Scientist: Our target is a type II toxin-antitoxin system RelE/ParE family toxin from the Terrabacteria group: MASYRVSVDRQARKEIRRLPGDMRQRVIRILRALEKKPRPHTGHLLDTAKAGIELDAGVDLYRIRMESWRIVYVIEDEWELITVPAIRKRPPYQYEDLEGLMGRV

The starting binder is a nanobody: QVQLQESGGGLVQPGGSLRLSCAASGFPISYSPMYWVRQAPEKGLEWVSVIPAFGDIAYYADSVKGRFTVSRDNAKNTLYLQMNSLKPEDAAQYYCAKGFSRRTNELIGVRGQGTQVTVSS

In silico complex, binder last:
Amino acid sequence: MASYRVSVDRQARKEIRRLPGDMRQRVIRILRALEKKPRPHTGHLLDTAKAGIELDAGVDLYRIRMESWRIVYVIEDEWELITVPAIRKRPPYQYEDLEGLMGRV
Amino acid sequence: QVQLQESGGGLVQPGGSLRLSCAASGFPISYSPMYWVRQAPEKGLEWVSVIPAFGDIAYYADSVKGRFTVSRDNAKNTLYLQMNSLKPEDAAQYYCAKGFSRRTNELIGVRGQGTQVTVSS
């Protein structure tokens, strides 16, 4: 069966290192689980078209909520690859940080 | 319209280096997985590398690992392939692509016209 490779971007690695120890371990467990199940029911497909972002077929942007944090990741089925560009702390009045994610690269 | 244009090919001796460029227009290259593929005469298409959408860590075919490096300059909307320690077997027409199918080993979607790399002593 397919097993996805999880690649954590440099910025996301920095964000993970700054998490409290219990939270950091929880993120690591979540990312390992994505290797076998890239689209868990705890995850949410982000509506990138609503944000004016056109992605190729087979490229999905997902979010998993973890208390006040969000793990944002990209699924590319063609290569069985997951890229993690961001771990975000949820502000009280914001919904998604797609523009911040797009501006990072 | 979406366009890709490769450049930087040429003739080098074994052990030499070349840097290929792929200028993209009509889309931000960060939003798409970007590919380098190559084709030698009388051979099928060979996947060389991919750099993921929104990612900065590329993946390579075993035949080029350690010698080739892909990078992306989002401000110039340009993809690069740095090729070091070139071997005669690296000689090929090199293409960058917005779409490539691993299953069928085909360029799908937008690609450039290619740039020729020749390695000879």

With each chain numbered sequentially, how does it sit?

Colleague: Every structure and binding effect here is computed, not measured. The binder's Tyr35, Trp47, Val50 and Arg102 gather around target Trp79. In CDR2, Pro52 rests on target Leu81, Phe54 meets a hydrophobic patch, and the Ala53 backbone hydrogen-bonds to target Glu76. Binder Ser32 and Lys98 hold target Asp56 through a hydrogen bond and a salt bridge.

Scientist: How does predicted affinity change with Y31V, in CDR1?

Colleague: It rises, making this mutant the baseline. Tyrosine touches target Ile53 and Met102, whereas valine touches Ile53 and Leu55. Binder Pro33 and Lys98 also gain packing against target Asp56, so the smaller side chain may let the binder settle closer.

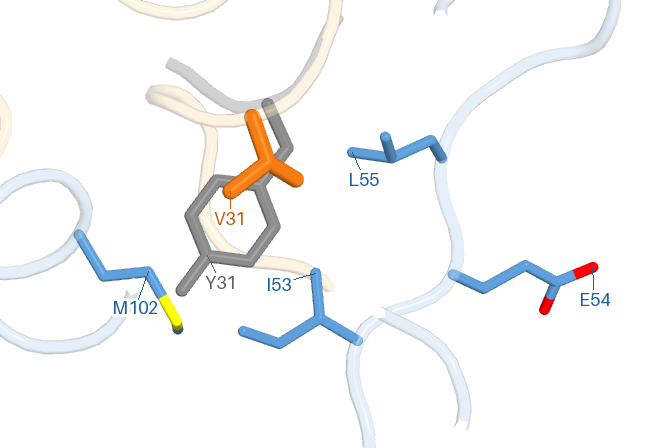
Y31V beside target Ile53, Leu55 and Met102, with the old side chain gray, the new one orange and target residues blue. Only one of the repeated predictions is pictured each time, with dashes for its possible hydrogen bonds; the description keeps to bonds found in a majority of the models.

Scientist: Does A53V, in CDR2, hurt binding?

Colleague: Yes, predicted binding suffers badly. The mutant has no reliable pose, but a branched side chain might crowd the backbone hydrogen bond to target Glu76.

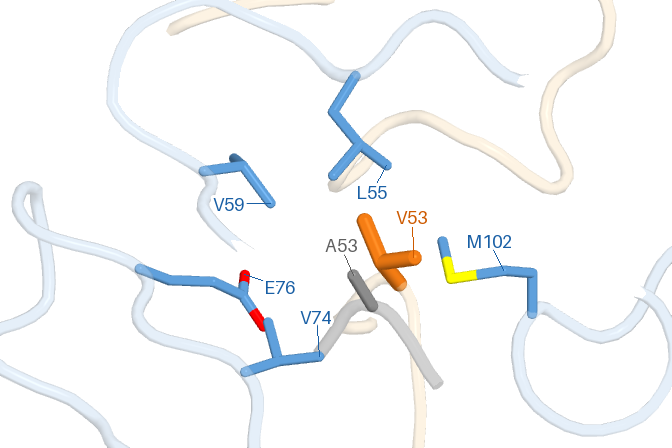
A53V near target Val59, Val74 and Glu76.

Scientist: Does the CDR2 pair P52E and I57L lose or gain affinity?

Colleague: It loses much of its predicted affinity and cannot be placed with confidence. In the baseline, Pro52 lies against target Leu81, while Ile57 only grazes the target. This pair alone cannot separate their effects.

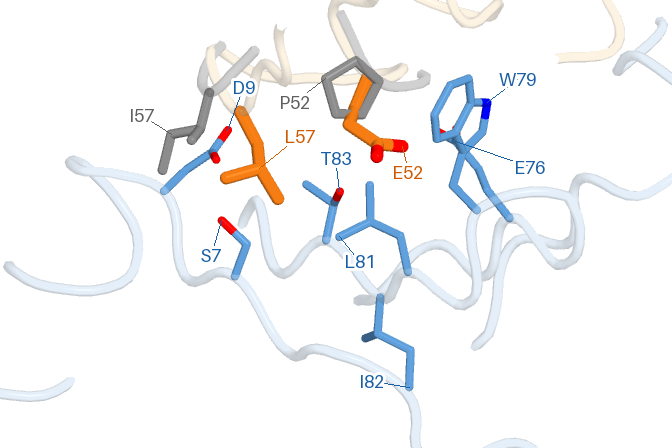
P52E and I57L overlaid on the baseline pose, near target Ser7, Trp79 and Leu81.

Scientist: Is binding enhanced by P52E alone?

Colleague: No, it is predicted to be greatly diminished, again without a dependable pose, so this mutation suffices for the damage. Glutamate probably puts a charge against the nonpolar target Leu81, and it removes proline's backbone restraint.

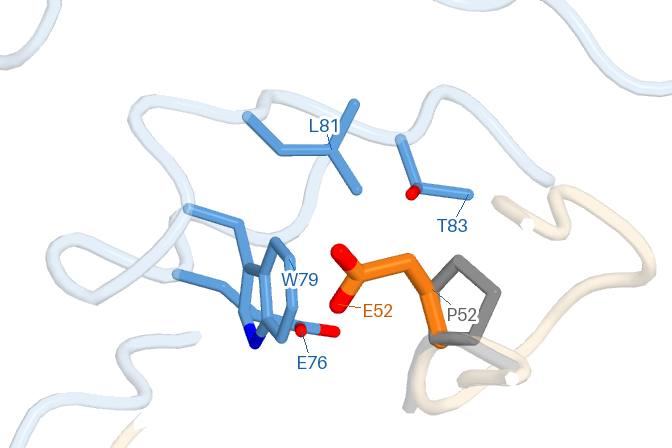
P52E overlaid on the baseline pose, near target Glu76, Trp79 and Leu81.

Scientist: What happens with Y35F in CDR1 plus I57W?

Colleague: Predicted affinity falls. Phenylalanine still touches target Trp79 but lacks the hydroxyl that hydrogen-bonds to it, and the binder's new tryptophan hardly engages. Contacts gained with target Asp9 and Glu78 don't compensate. The missing bond is a plausible cause, though neither mutation is isolated.

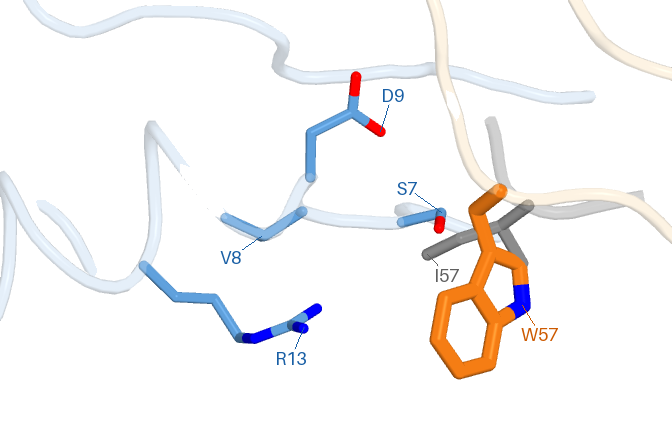
I57W near target Ser7, Asp9 and Arg13.

Scientist: Does R102Y, in CDR3, hurt binding?

Colleague: Yes, it hurts predicted binding. Tyrosine stays against target Trp79 but loses the backbone hydrogen bond to Glu78. Binder Ser101 picks up a bond to that glutamate, yet packing on target Asp56 is lost.

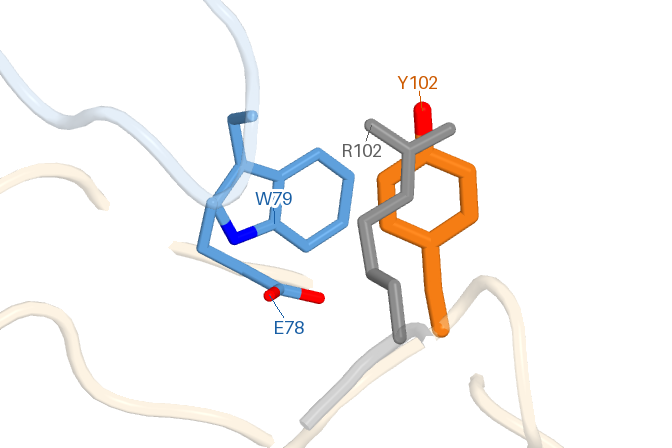
R102Y beside target Glu78 and Trp79.

Scientist: Is A58T with R102H a loss or a gain against the baseline?

Colleague: A predicted gain, and both carry forward. His102 keeps arginine's contacts with target Glu78 and Trp79, adding packing and another hydrogen bond to Glu78. Thr58, in CDR2, makes no lasting contact, although neighbouring Ile57 settles on target Ser7 and binder Tyr59 shifts from target Arg5 and Leu81 to Trp79.

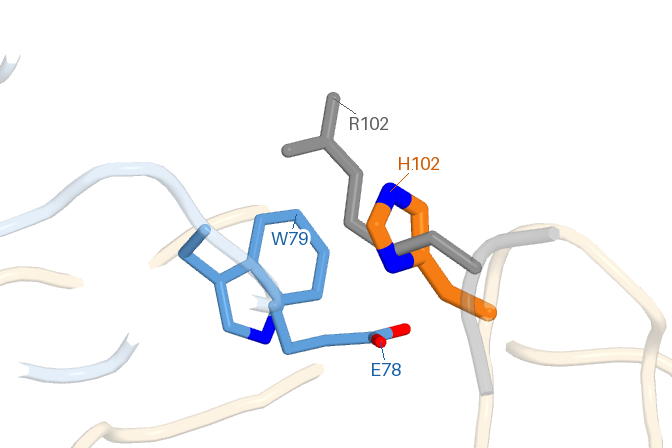
R102H beside target Glu78 and Trp79.

Scientist: Do S30D in CDR1 and V50I in CDR2 enhance binding?

Colleague: No, computed binding is diminished. Asp30 trades serine's hydrogen bond to the target Met102 backbone for a salt bridge with target Arg104, while Ile50 touches target Trp79 as valine does. CDR1 loses packing on target Leu55 and Asp56, which may outweigh the bridge, but either mutation could be responsible.

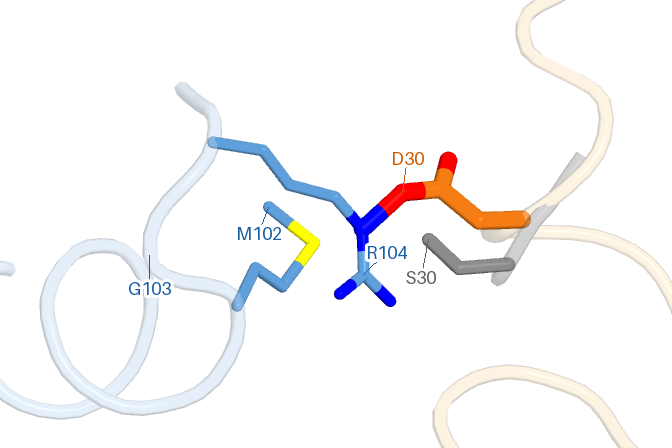
S30D near target Met102 and Arg104.

Scientist: Describe the effect of I57L alone.

Colleague: Predicted affinity holds about steady, and the baseline keeps isoleucine. Leucine leaves target Ser7 for Arg5 and Leu81, apparently an even exchange.

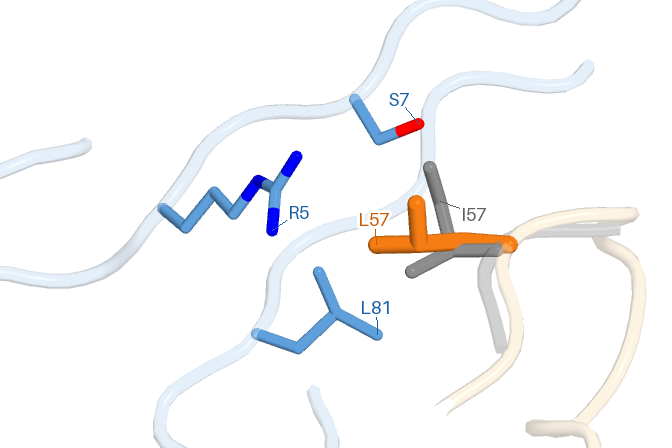
I57L near target Arg5, Ser7 and Leu81.

Scientist: Does the reversal H102R hurt binding?

Colleague: Yes, severely, in the prediction. Arginine retains target Trp79 but loses all of histidine's contacts with Glu78. Because Thr58 stays, this isolates the value of His102 in this baseline. Its compact ring seems to fit that glutamate better than a long, charged chain.

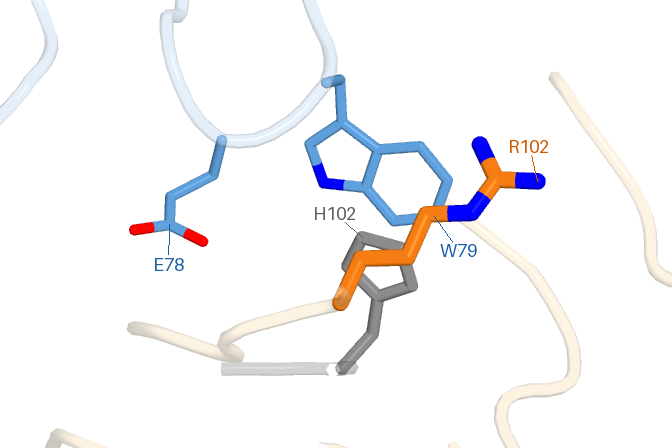
H102R beside target Glu78 and Trp79.

Scientist: Does A53S lose or gain affinity?

Colleague: It is predicted to lose heavily, and no convincing pose emerges. Even an added hydroxyl may be hard to accommodate where alanine's backbone meets target Glu76.

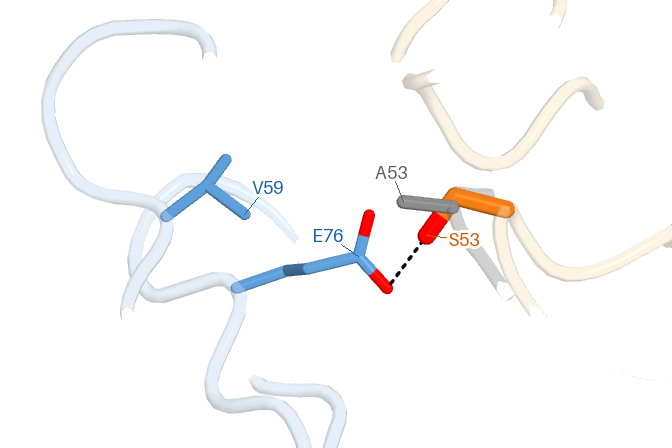
A53S near target Val59 and Glu76.

Scientist: Is binding enhanced by F100N, in CDR3?

Colleague: No, modelled binding is sharply diminished, and the pose is uncertain. Phe100 only brushes target Glu78, so its contacts don't explain this. Perhaps the ring supports the loop's shape.

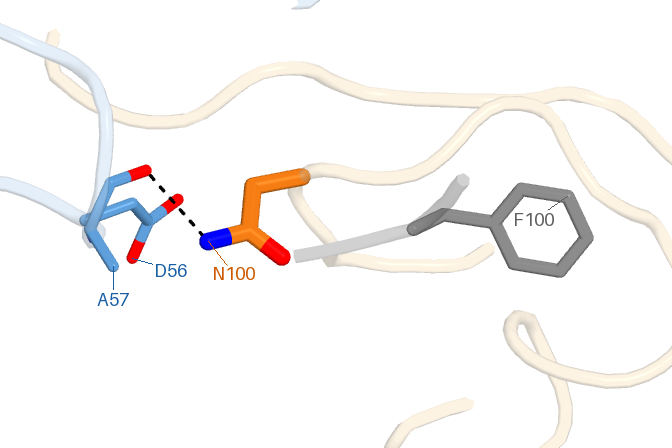
F100N near target Asp56 and Ala57.

Scientist: How does affinity respond to A53N?

Colleague: Predicted affinity falls. Asparagine keeps the backbone bond to target Glu76 and packs against it, but binder Val31 and Phe54 both leave target Leu55, with Phe54 reaching target Thr83 and Pro85. Asparagine does less harm than the smaller serine, so size alone cannot explain this position.

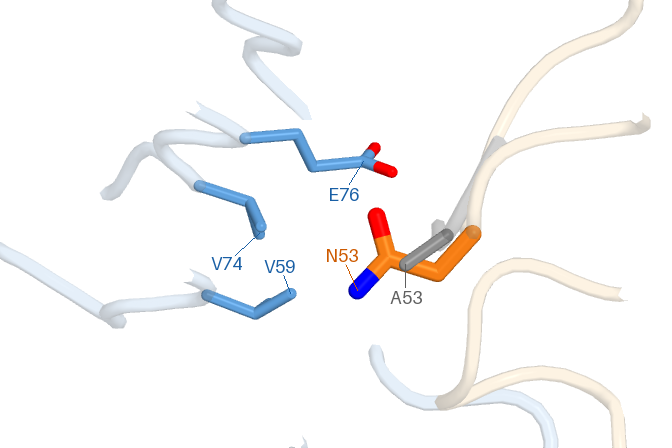
A53N near target Val59, Val74 and Glu76.

Scientist: Does A53R with G99K, in CDR3, hurt binding?

Colleague: Yes, the predicted loss is large, with no trustworthy pose. Long, charged side chains replace an alanine beside target Glu76 and a glycine that skims target Asp56. Crowding may override any attraction to those acids, though the blame cannot be divided.

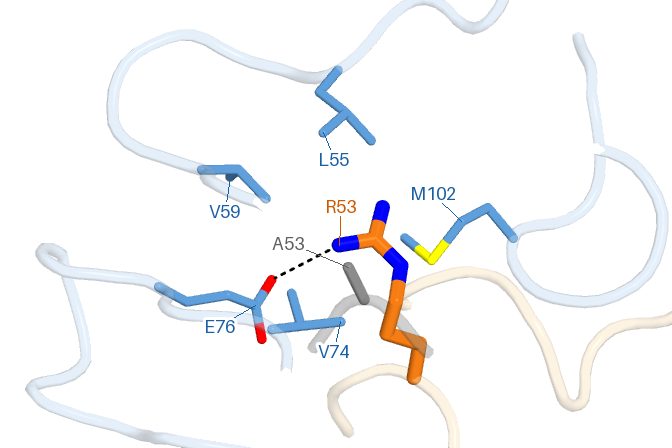
A53R near target Leu55, Val59 and Glu76.

Scientist: Is P33N in CDR1 with R103N in CDR3 a loss or a gain?

Colleague: A predicted loss. Proline's packing on target Asp56 and Val59 gives way to hydrogen bonds with Asp56 and Glu76, and binder Lys98 loses its packing on that aspartate. Position 103 stays peripheral but sheds a positive charge near target Glu78. Either change could matter.

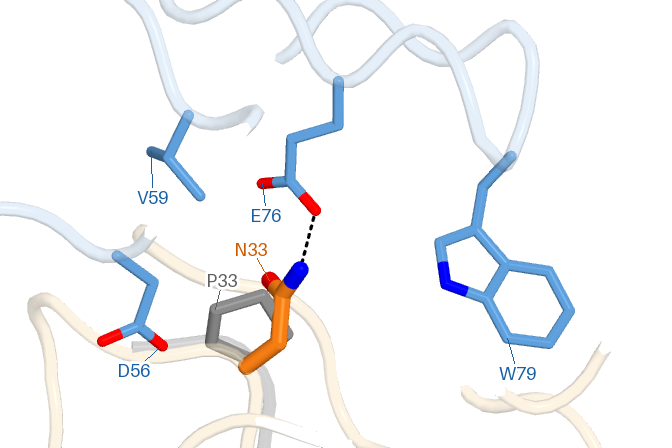
P33N near target Asp56, Val59 and Glu76.

Scientist: Does I57T enhance binding?

Colleague: No, expected binding is diminished. Threonine hydrogen-bonds to target Ser7 where isoleucine packs against it. Meanwhile binder Tyr59 leaves target Trp79, and His102 loses a hydrogen bond to target Glu78, so the local bond may come at a cost elsewhere.

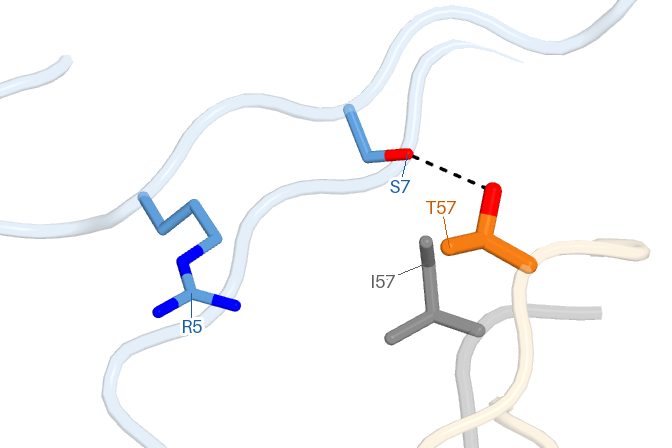
I57T near target Arg5 and Ser7.

Scientist: What does G55S, in CDR2, do to affinity?

Colleague: Predicted affinity rises, and the mutation joins the baseline. Glycine scarcely reaches target Thr83, and serine only grazes that residue and Leu81. Binder Ala53 gains packing on target Val59, however, suggesting an indirect benefit through the loop's shape.

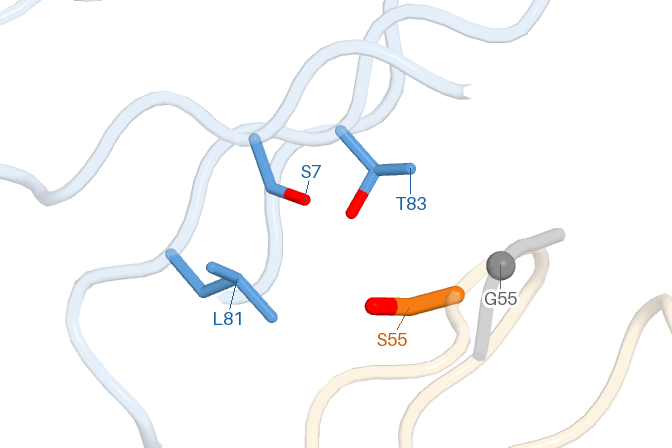
G55S near target Ser7, Leu81 and Thr83.

Scientist: Which design ranks best overall?

Colleague: The one combining Y31V, G55S, A58T and R102H: QVQLQESGGGLVQPGGSLRLSCAASGFPISVSPMYWVRQAPEKGLEWVSVIPAFSDITYYADSVKGRFTVSRDNAKNTLYLQMNSLKPEDAAQYYCAKGFSHRTNELIGVRGQGTQVTVSS

Its predicted binding is far better than the starting design's, with moderate confidence in the interface.

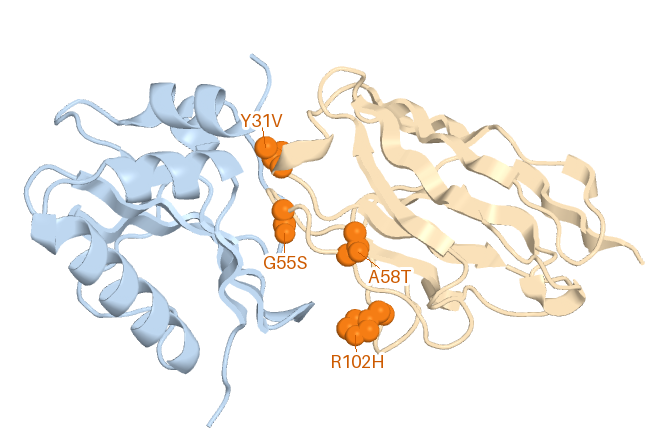
The final complex, with the target pale blue, the binder pale orange and side chains that differ from the start as orange spheres.

Scientist: So what does this target want from a binder?

Colleague: The predictions favor surrounding target Trp79 with binder Tyr35, Trp47, Val50, Tyr59 and His102, the histidine also hydrogen-bonding to target Glu78. Target Asp56 is served by binder Ser32 and Lys98, and target Glu76 by the Ala53 backbone. The nonpolar surface around target Leu55, Val59 and Leu81 suits a compact Val31, an aromatic Phe54 and prolines at 33 and 52. Serine is preferred to glycine at binder position 55, and isoleucine or leucine suits 57.

They argue against replacing Ala53, putting glutamate at 52, or swapping Phe100 for asparagine, however little it touches. They also discourage chasing a new hydrogen bond or salt bridge at the expense of existing packing.